A leucine at the end of a short helical stretch, just ahead of a polar loop, marks this site on the GTP cyclohydrolase 1 type 2 homolog from Helicobacter. All structures and binding outcomes here are computed predictions, and none has been measured in an assay.

Target sequence: MIVKDIYEILDSISPFALQASWDNSGLNIGSLSMSFKQVYISLELDWQVLNCIDEFSLLIVHHPLIFKPLKTLDTNTYPSNLIAQCLKKNIAVIAMHTNFDLTHLNKTFANSLQLEELGFTLESSKEFSLIYINTSKKPIALDSIATHIKNKLKLDVLRYSKGFDFLQSDSRIFITCGSNAPSHCIANKNDCVITGDIKYHDAMIANSNNVSFIDVPHFESEYIFATLLAETLQKSNIQAIIANSHNPFCYI

Starting three-helix minibinder: SKTPLELLIDEVFELEAAGRRDEARALGRVMQARLETAPPGERRRGARWLKRRADRFVERVAAQ

Backbone model:
């Protein structure tokens, strides 16, 4: 098989055309004509992943290694040091990022929260984020929602709004895996946003606007990427090995 | 009566379904840039249509 064969299967699963305008989903390293012996999947490319995967392989990642245009290729600094090693080992890299969020990962993350158990109902098709609405006819305590999510995802850590006690009847929850600022732009007073990497000042703005938030750490919200894609590729008779990147954080 | 942005979204999916991947990706970049810079009302309507088309695409592929 050549890289192009897998590229076309990935595009049929989740069109690269759907990625955000600032994104770099698609072929990051190598060429479509390259041959390979094995497919690997990881959330990130880091040194641990790179050292574990074989030469002459195709690596599929969620986060593009080349995030912004490179003006230089300094092989002693990130990301060029990893790029150089991929080239030396004949490793091609394809990213499946914001297009896969839109088609697969956001929905999988939202489903994992099991908010229906708390009286929320999926209100699909209104926004590019997944939106749930409180249809239970009663307020639901924010800390109960946060505790439920922490338990369902078996999280070590979870952050959420201080000073917000309840989501009201008809309150909405906007859900995006990883980090997504656009969800914050469309939430109204008494709505809640569940995403990761919420910056301190964005949290201050949300509080000021009476928008609550639950911060699920970025790695944990997207952790399922490799498993979900491996299962999806298996349906196309492509066997992939999960070479997990590590969470860059420790929690205390 | 679809908006110009909704028609653009439709065309991206039509190119993708026709296997014209390079053209779909080029047009998709224009689509996403327009979506991201549109006035709020048009952006919300376009984002909703994009999500609906994406969900339909995934369902069709899963049924094959």
């Amino acid at each position: 098989m050549i890289v192009k064969d897998i590229y076309e299967i990935l595009d049929s699963i989740s069109p690269f055309a759907l990625q955000a305008s600032w994104d770099n989903s698609g072929l990051n390293i190598g060429s479509l004509s390259m041959s390979f012996k094995q497919v690997y999947i990881s959330l990130e490319l880091d040194w641990q992943v790179l050292n574990c995967i074989d030469e002459f392989s195709l690596l599929i990642v969620h986060h593009p290694l080349i995030f912004k245009p490179l003006k230089t290729l300094d092989t002693n600094t990130y990301p060029s040091n990893l790029i150089a090693q991929c080239l030396k080992k004949n490793i091609a890299v394809i990213a499946m990022h914001t297009n896969f969020d839109l088609t697969h990962l956001n929905k999988t993350f939202a489903n994992s929260l099991q908010l229906e158990e708390l009286g929320f109902t999926l209100e699909s098709s209104k926004e590019f984020s997944l939106i749930y609405i409180n249809t239970s006819k009663k307020p639901i305590a924010l800390d109960s929602i946060a505790t439920h999510i922490k338990n369902k995802l078996k999280l070590d850590v979870l952050r959420y709004s201080k000073g917000f006690d309840f989501l009201q009847s008809d309150s909405r929850i906007f859900i995006t895996c990883g980090s997504n600022a656009p969800s914050h732009c469309i939430a109204n007073k008494n709505d809640c946003v569940i995403t990761g990497d919420i910056k301190y000042h964005d949290a201050m703005i949300a509080n000021s606007n009476n928008v609550s938030f639950i911060d699920v750490p970025h790695f944990e919200s997207e952790y399922i990427f490799a498993t979900l894609l491996a299962e999806t590729l298996q349906k196309s008779n492509i066997q992939a090995i999960i070479a997990n990147s590590h969470n860059p954080f420790c929690y205390i | 009566s679809k908006t110009p942005l909704e028609l653009l979204i439709d065309e991206v999916f039509e190119l993708e379904a026709a296997g014209r991947r390079d053209e779909a990706r080029a047009l998709g970049r224009v689509m996403q840039a327009r979506l991201e810079t549109a006035p709020p009302g048009e952006r919300r309507r376009g984002a909703r249509w994009l999500k609906r088309r994406a969900d339909r695409f995934v369902e069709r592929v899963a049924a094959q």

Round 1 tests p.Lys51His in binder helix 3, where the lysine hydrogen-bonds to the backbone of target Leu102. Computed binding goes up, and this becomes the working design. The histidine rests against target Leu102 and Phe128, while binder Asp55 gains a salt bridge to target Lys107. A compact ring probably suits this hydrophobic patch better than a flexible, charged chain.

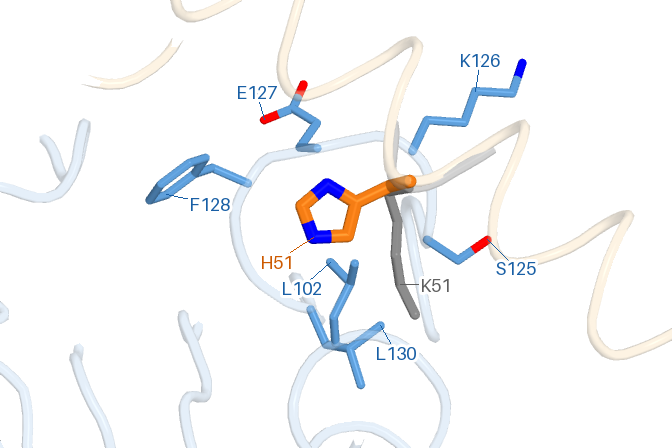
Binder p.Lys51His near target Leu102 and Phe128, with the old side chain gray, the new one orange and target residues blue. Only one of the repeated predictions is pictured each time, with dashes for its possible hydrogen bonds; the text follows the consensus of the predictions, so the two can differ.

Round 2 makes p.Arg29Pro/p.Gln32Glu in helix 2. Arg29 grazes target Ser21, while Gln32 hydrogen-bonds to the target's Leu18 backbone and lies along Gln19, Ala20 and Ser21. The variant comes out far behind in the prediction, with no reliable placement. Proline may distort the helix, and glutamate lacks glutamine's hydrogen-bond donor, but their effects cannot be separated.

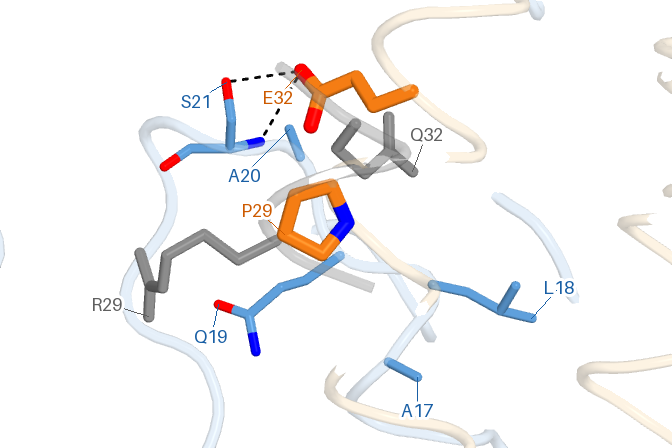
Binder p.Arg29Pro/p.Gln32Glu beside target Ala17 through Ser21.

Round 3 combines p.Ala24Leu/p.Asp55Asn. Ala24, in helix 2, only brushes target Ala17, and Asp55 pairs with target Lys107. Computed binding drops sharply, leaving the complex uncertain. Crowding at position 24, the lost charge at 55, or both could be responsible.

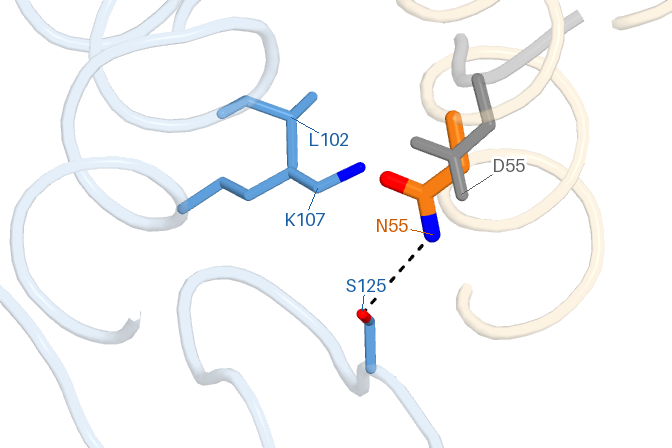
Binder p.Asp55Asn with target Leu102, Lys107 and Ser125.

In round 4, p.Asp55Gln alone replaces that partner of target Lys107. It is predicted to be strongly deleterious, and no dependable pose emerges. A longer, neutral amide presumably cannot stand in for the carboxylate of the salt bridge.

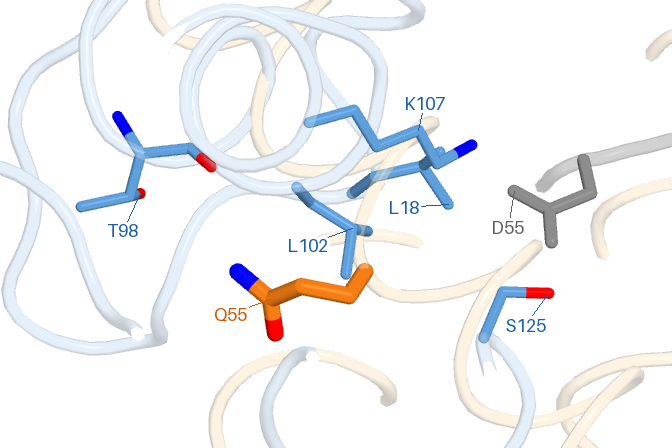
Binder p.Asp55Gln, overlaid on the earlier pose, near target Leu102 and Lys107.

Round 5 tries p.Val58His in helix 3, where valine sits against target Thr103 and His104. The variant is less likely to bind, by the model. Histidine touches target His104 and Lys107 but leaves Thr103, suggesting that the small, branched side chain fits more closely.

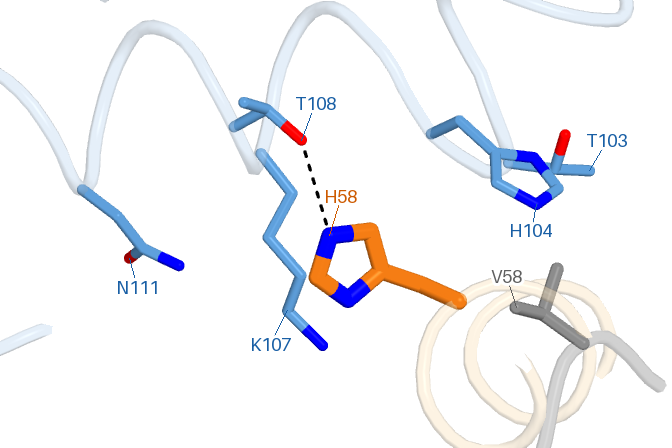
Binder p.Val58His near target Thr103, His104 and Lys107, with the old binder overlaid on the new pose.

Round 6 introduces p.Gly28Trp in helix 2, at a glycine in marginal contact with target Ala17. The mutation is predicted to impair binding severely. The binder cannot be placed with confidence, perhaps because an indole has no room where the helix passes the target.

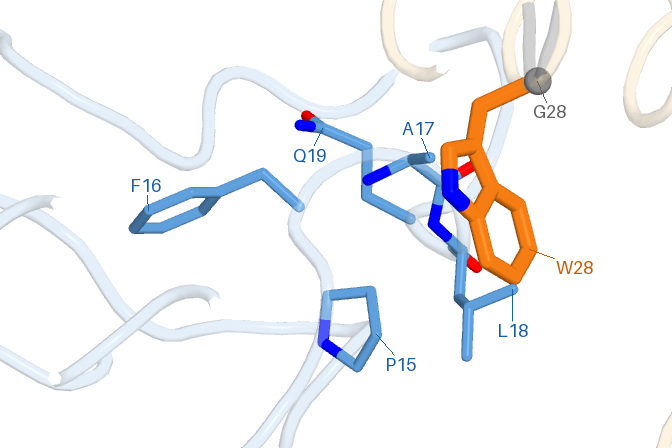
Binder p.Gly28Trp, overlaid on the earlier pose, beside target Pro15 through Gln19.

Round 7 tests p.Arg21Met in helix 2. The arginine lies against target Glu8 and Asp11, forms a salt bridge with Asp11 and hydrogen-bonds to Ser12. The variant comes out ahead in the prediction, so Met21 joins His51 in the working design. Methionine covers target Tyr7, Glu8 and Asp11, and binder Gln32 now also leans on target Leu18. Despite the nearby acids, packing along this target helix seems worth more than the charge pair.

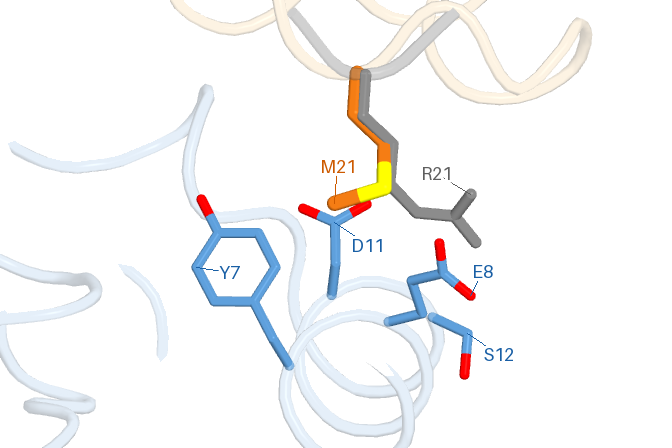
Binder p.Arg21Met with target Tyr7, Glu8, Asp11 and Ser12.

Round 8 puts p.Gly28Leu at the glycine that skims target Ala17. Computed binding goes far down, and the pose is unresolved. As with tryptophan, lack of space is the likely cause.

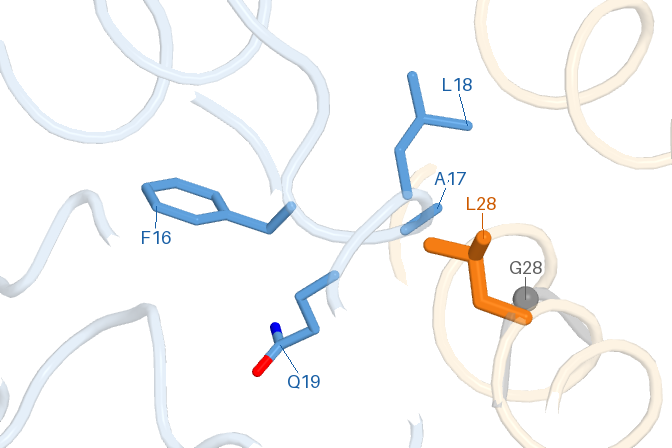
Binder p.Gly28Leu, overlaid on the earlier pose, beside target Phe16 through Gln19.

Round 9 pairs p.Glu16Gln/p.Phe57Trp. Glu16, in helix 1, touches target Pro15 and sits near the like-charged Asp11; Phe57, in helix 3, contacts target Ser12 and Pro15. The pair is predicted to improve binding, and both mutations enter the working design. Both new residues stay against Pro15. Gln16 hydrogen-bonds to the side chain and backbone of target Asp11, and Trp57 to the backbone of target Ser12. Relieved repulsion and new donors plausibly help, though neither mutation can be credited alone.

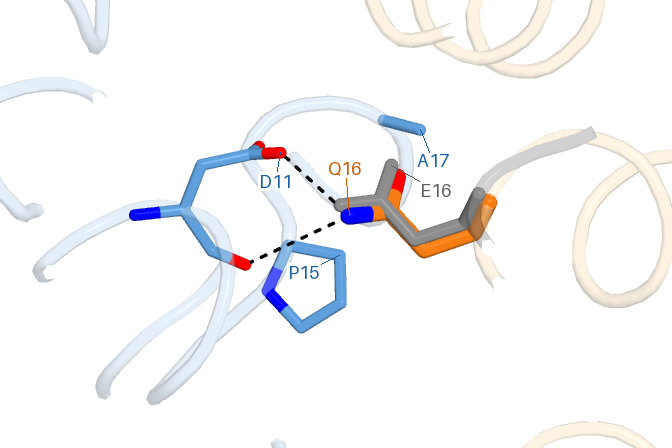
Binder p.Glu16Gln with target Asp11, Pro15 and Ala17.

Round 10 makes p.Glu36Asn/p.His51Leu. Glu36, in helix 2, hydrogen-bonds to the side chain and backbone of target Ser21. His51 contacts target Leu102 and Phe128, and by now hydrogen-bonds to the Phe128 backbone. The variant falls behind in the prediction. Asn36 keeps only the side-chain bond, Leu51 trades Phe128 for target Ser125, and binder Gln32 loses its packing against target Leu18. Lost backbone bonds at either mutated position may explain the decline.

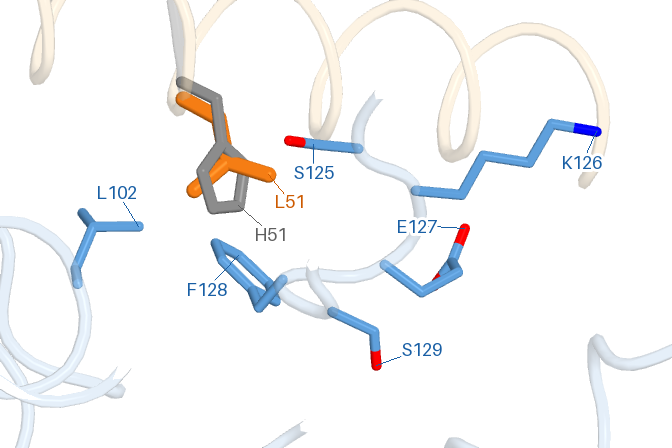
Binder p.His51Leu near target Leu102, Ser125 and Phe128.

In round 11, p.Gln32Asp/p.Asp55Pro replaces the glutamine spanning target Leu18 through Ser21 and the aspartate paired with target Lys107. By the model, this variant is far less likely to bind and has no trustworthy pose. Aspartate may be too short for the loop and lacks a donor, while proline removes a charge and could kink helix 3.

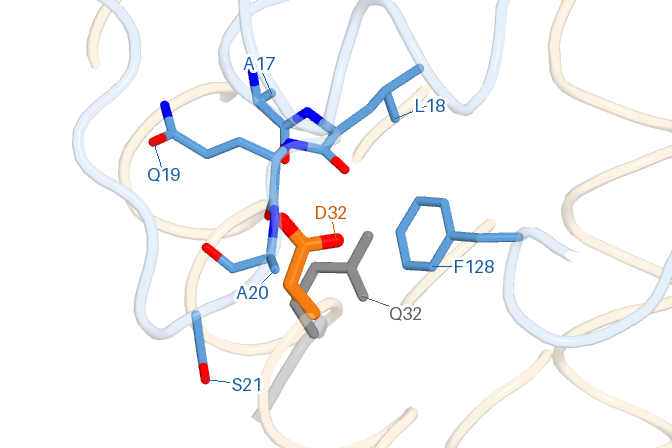
Binder p.Gln32Asp, overlaid on the earlier pose, beside target Ala17 through Ser21.

Round 12 tries p.Arg29Val/p.Leu50Met. Arg29 lightly contacts target Ala17 and Ser21, and Leu50, in helix 3, rests on target Leu102. Computed binding goes down. Val29 finds no stable partner, Met50 stays on Leu102, and binder Met31 reaches target Leu18. Meanwhile, Gln32 stops packing against Leu18 and His51 loses its hold on target Phe128. These indirect losses may matter, but which mutation causes them is unclear.

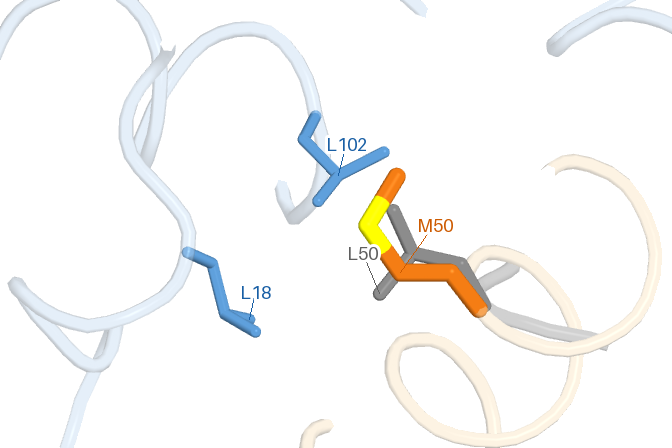
Binder p.Leu50Met with target Leu18 and Leu102.

Round 13 tests p.Ala24Val, at the alanine just within reach of target Ala17. It is predicted to be deleterious. Valine presses against Ala17, but Gln32 loses its packing on target Leu18, and Glu36 and His51 lose their bonds to the target backbone. The extra bulk may nudge the binder outward.

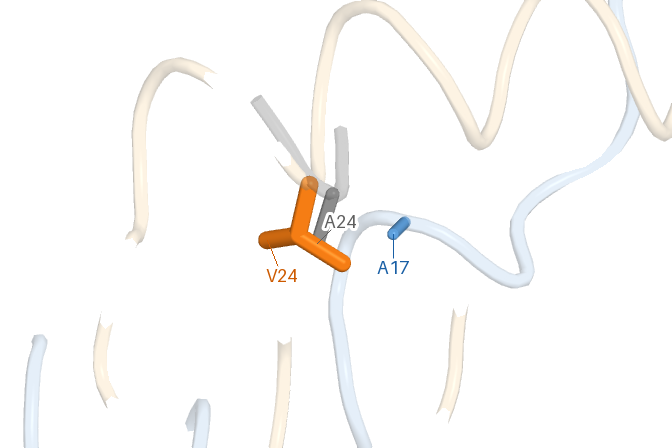
Binder p.Ala24Val beside target Ala17.

Round 14 introduces p.Arg29Tyr, where arginine grazes target Ala17 and Ser21. The mutation is predicted to be about neutral, and the working design keeps arginine. Tyrosine settles against Ser21 while His51 loses its bond to the target's Phe128 backbone, changes that may offset each other.

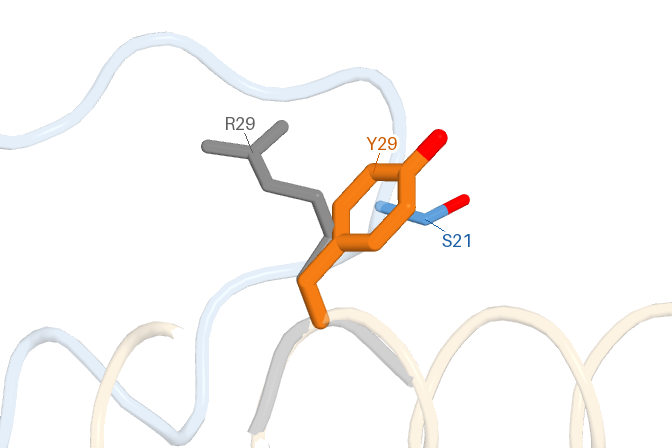
Binder p.Arg29Tyr beside target Ser21.

Round 15 makes p.Arg43His in helix 3, where arginine hydrogen-bonds to target His184. Computed binding is essentially unchanged, so Arg43 stays. Histidine lies against target Phe128 instead, apparently an even trade.

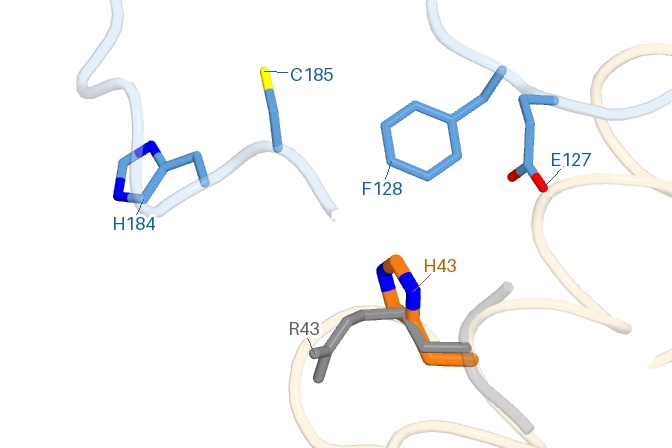
Binder p.Arg43His near target Glu127, Phe128 and His184.

Round 16 tries p.Gly28Ile at the glycine bordering target Ala17. It comes out far behind in the prediction. Isoleucine contacts target Phe16 and Ala17, but the binder shifts: Met21 leaves target Asp11, and Arg25 and Gln32 lose their bonds to the backbones of target Ser25 and Leu18, respectively. The side chain seems to make room by displacing helix 2.

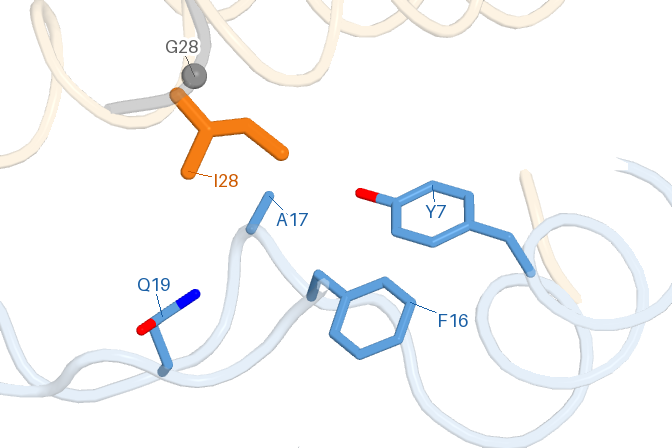
Binder p.Gly28Ile near target Phe16 and Ala17, with the old binder overlaid on the new pose.

The best design overall is that of round 9, carrying p.Glu16Gln/p.Arg21Met/p.Lys51His/p.Phe57Trp. It comes out far ahead of the start in the prediction, with a confidently modelled interface.

Final sequence: SKTPLELLIDEVFELQAAGRMDEARALGRVMQARLETAPPGERRRGARWLHRRADRWVERVAAQ

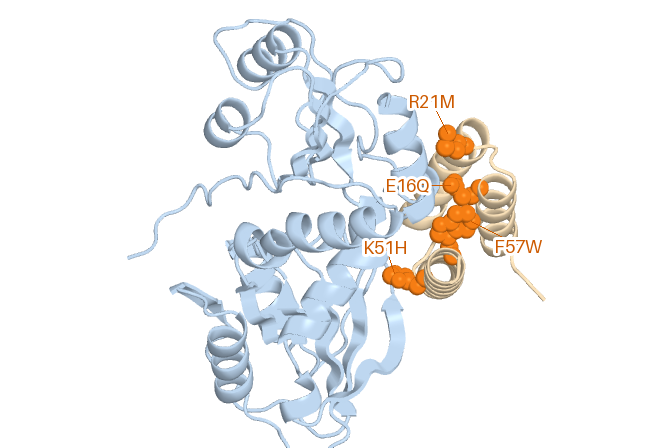
The final complex, with the target pale blue, the binder pale orange and side chains that differ from the start as orange spheres.

The predictions favor a binder that meets the target's Tyr7 to Pro15 stretch with an uncharged, flexible side chain at 21 and, tested only together, a neutral amide at 16 and an aromatic donor at 57. Binder Phe13 covers target Leu18, while Arg25, Gln32 and Glu36 supply long polar side chains that reach the target backbone. On helix 3, they favor a hydrogen-bonding ring at 51 for target Phe128, an acid at 55 for Lys107, and nonpolar residues at 50, 54 and 58 against Leu102 through His104. Position 29 tolerates tyrosine and position 43 histidine, without predicted gain. The predictions argue against enlarging Ala24 or Val58, neutralizing Asp55 and putting bulk in place of Gly28. Helical prolines and acids at 32 also look unfavorable, though they appear only in combination.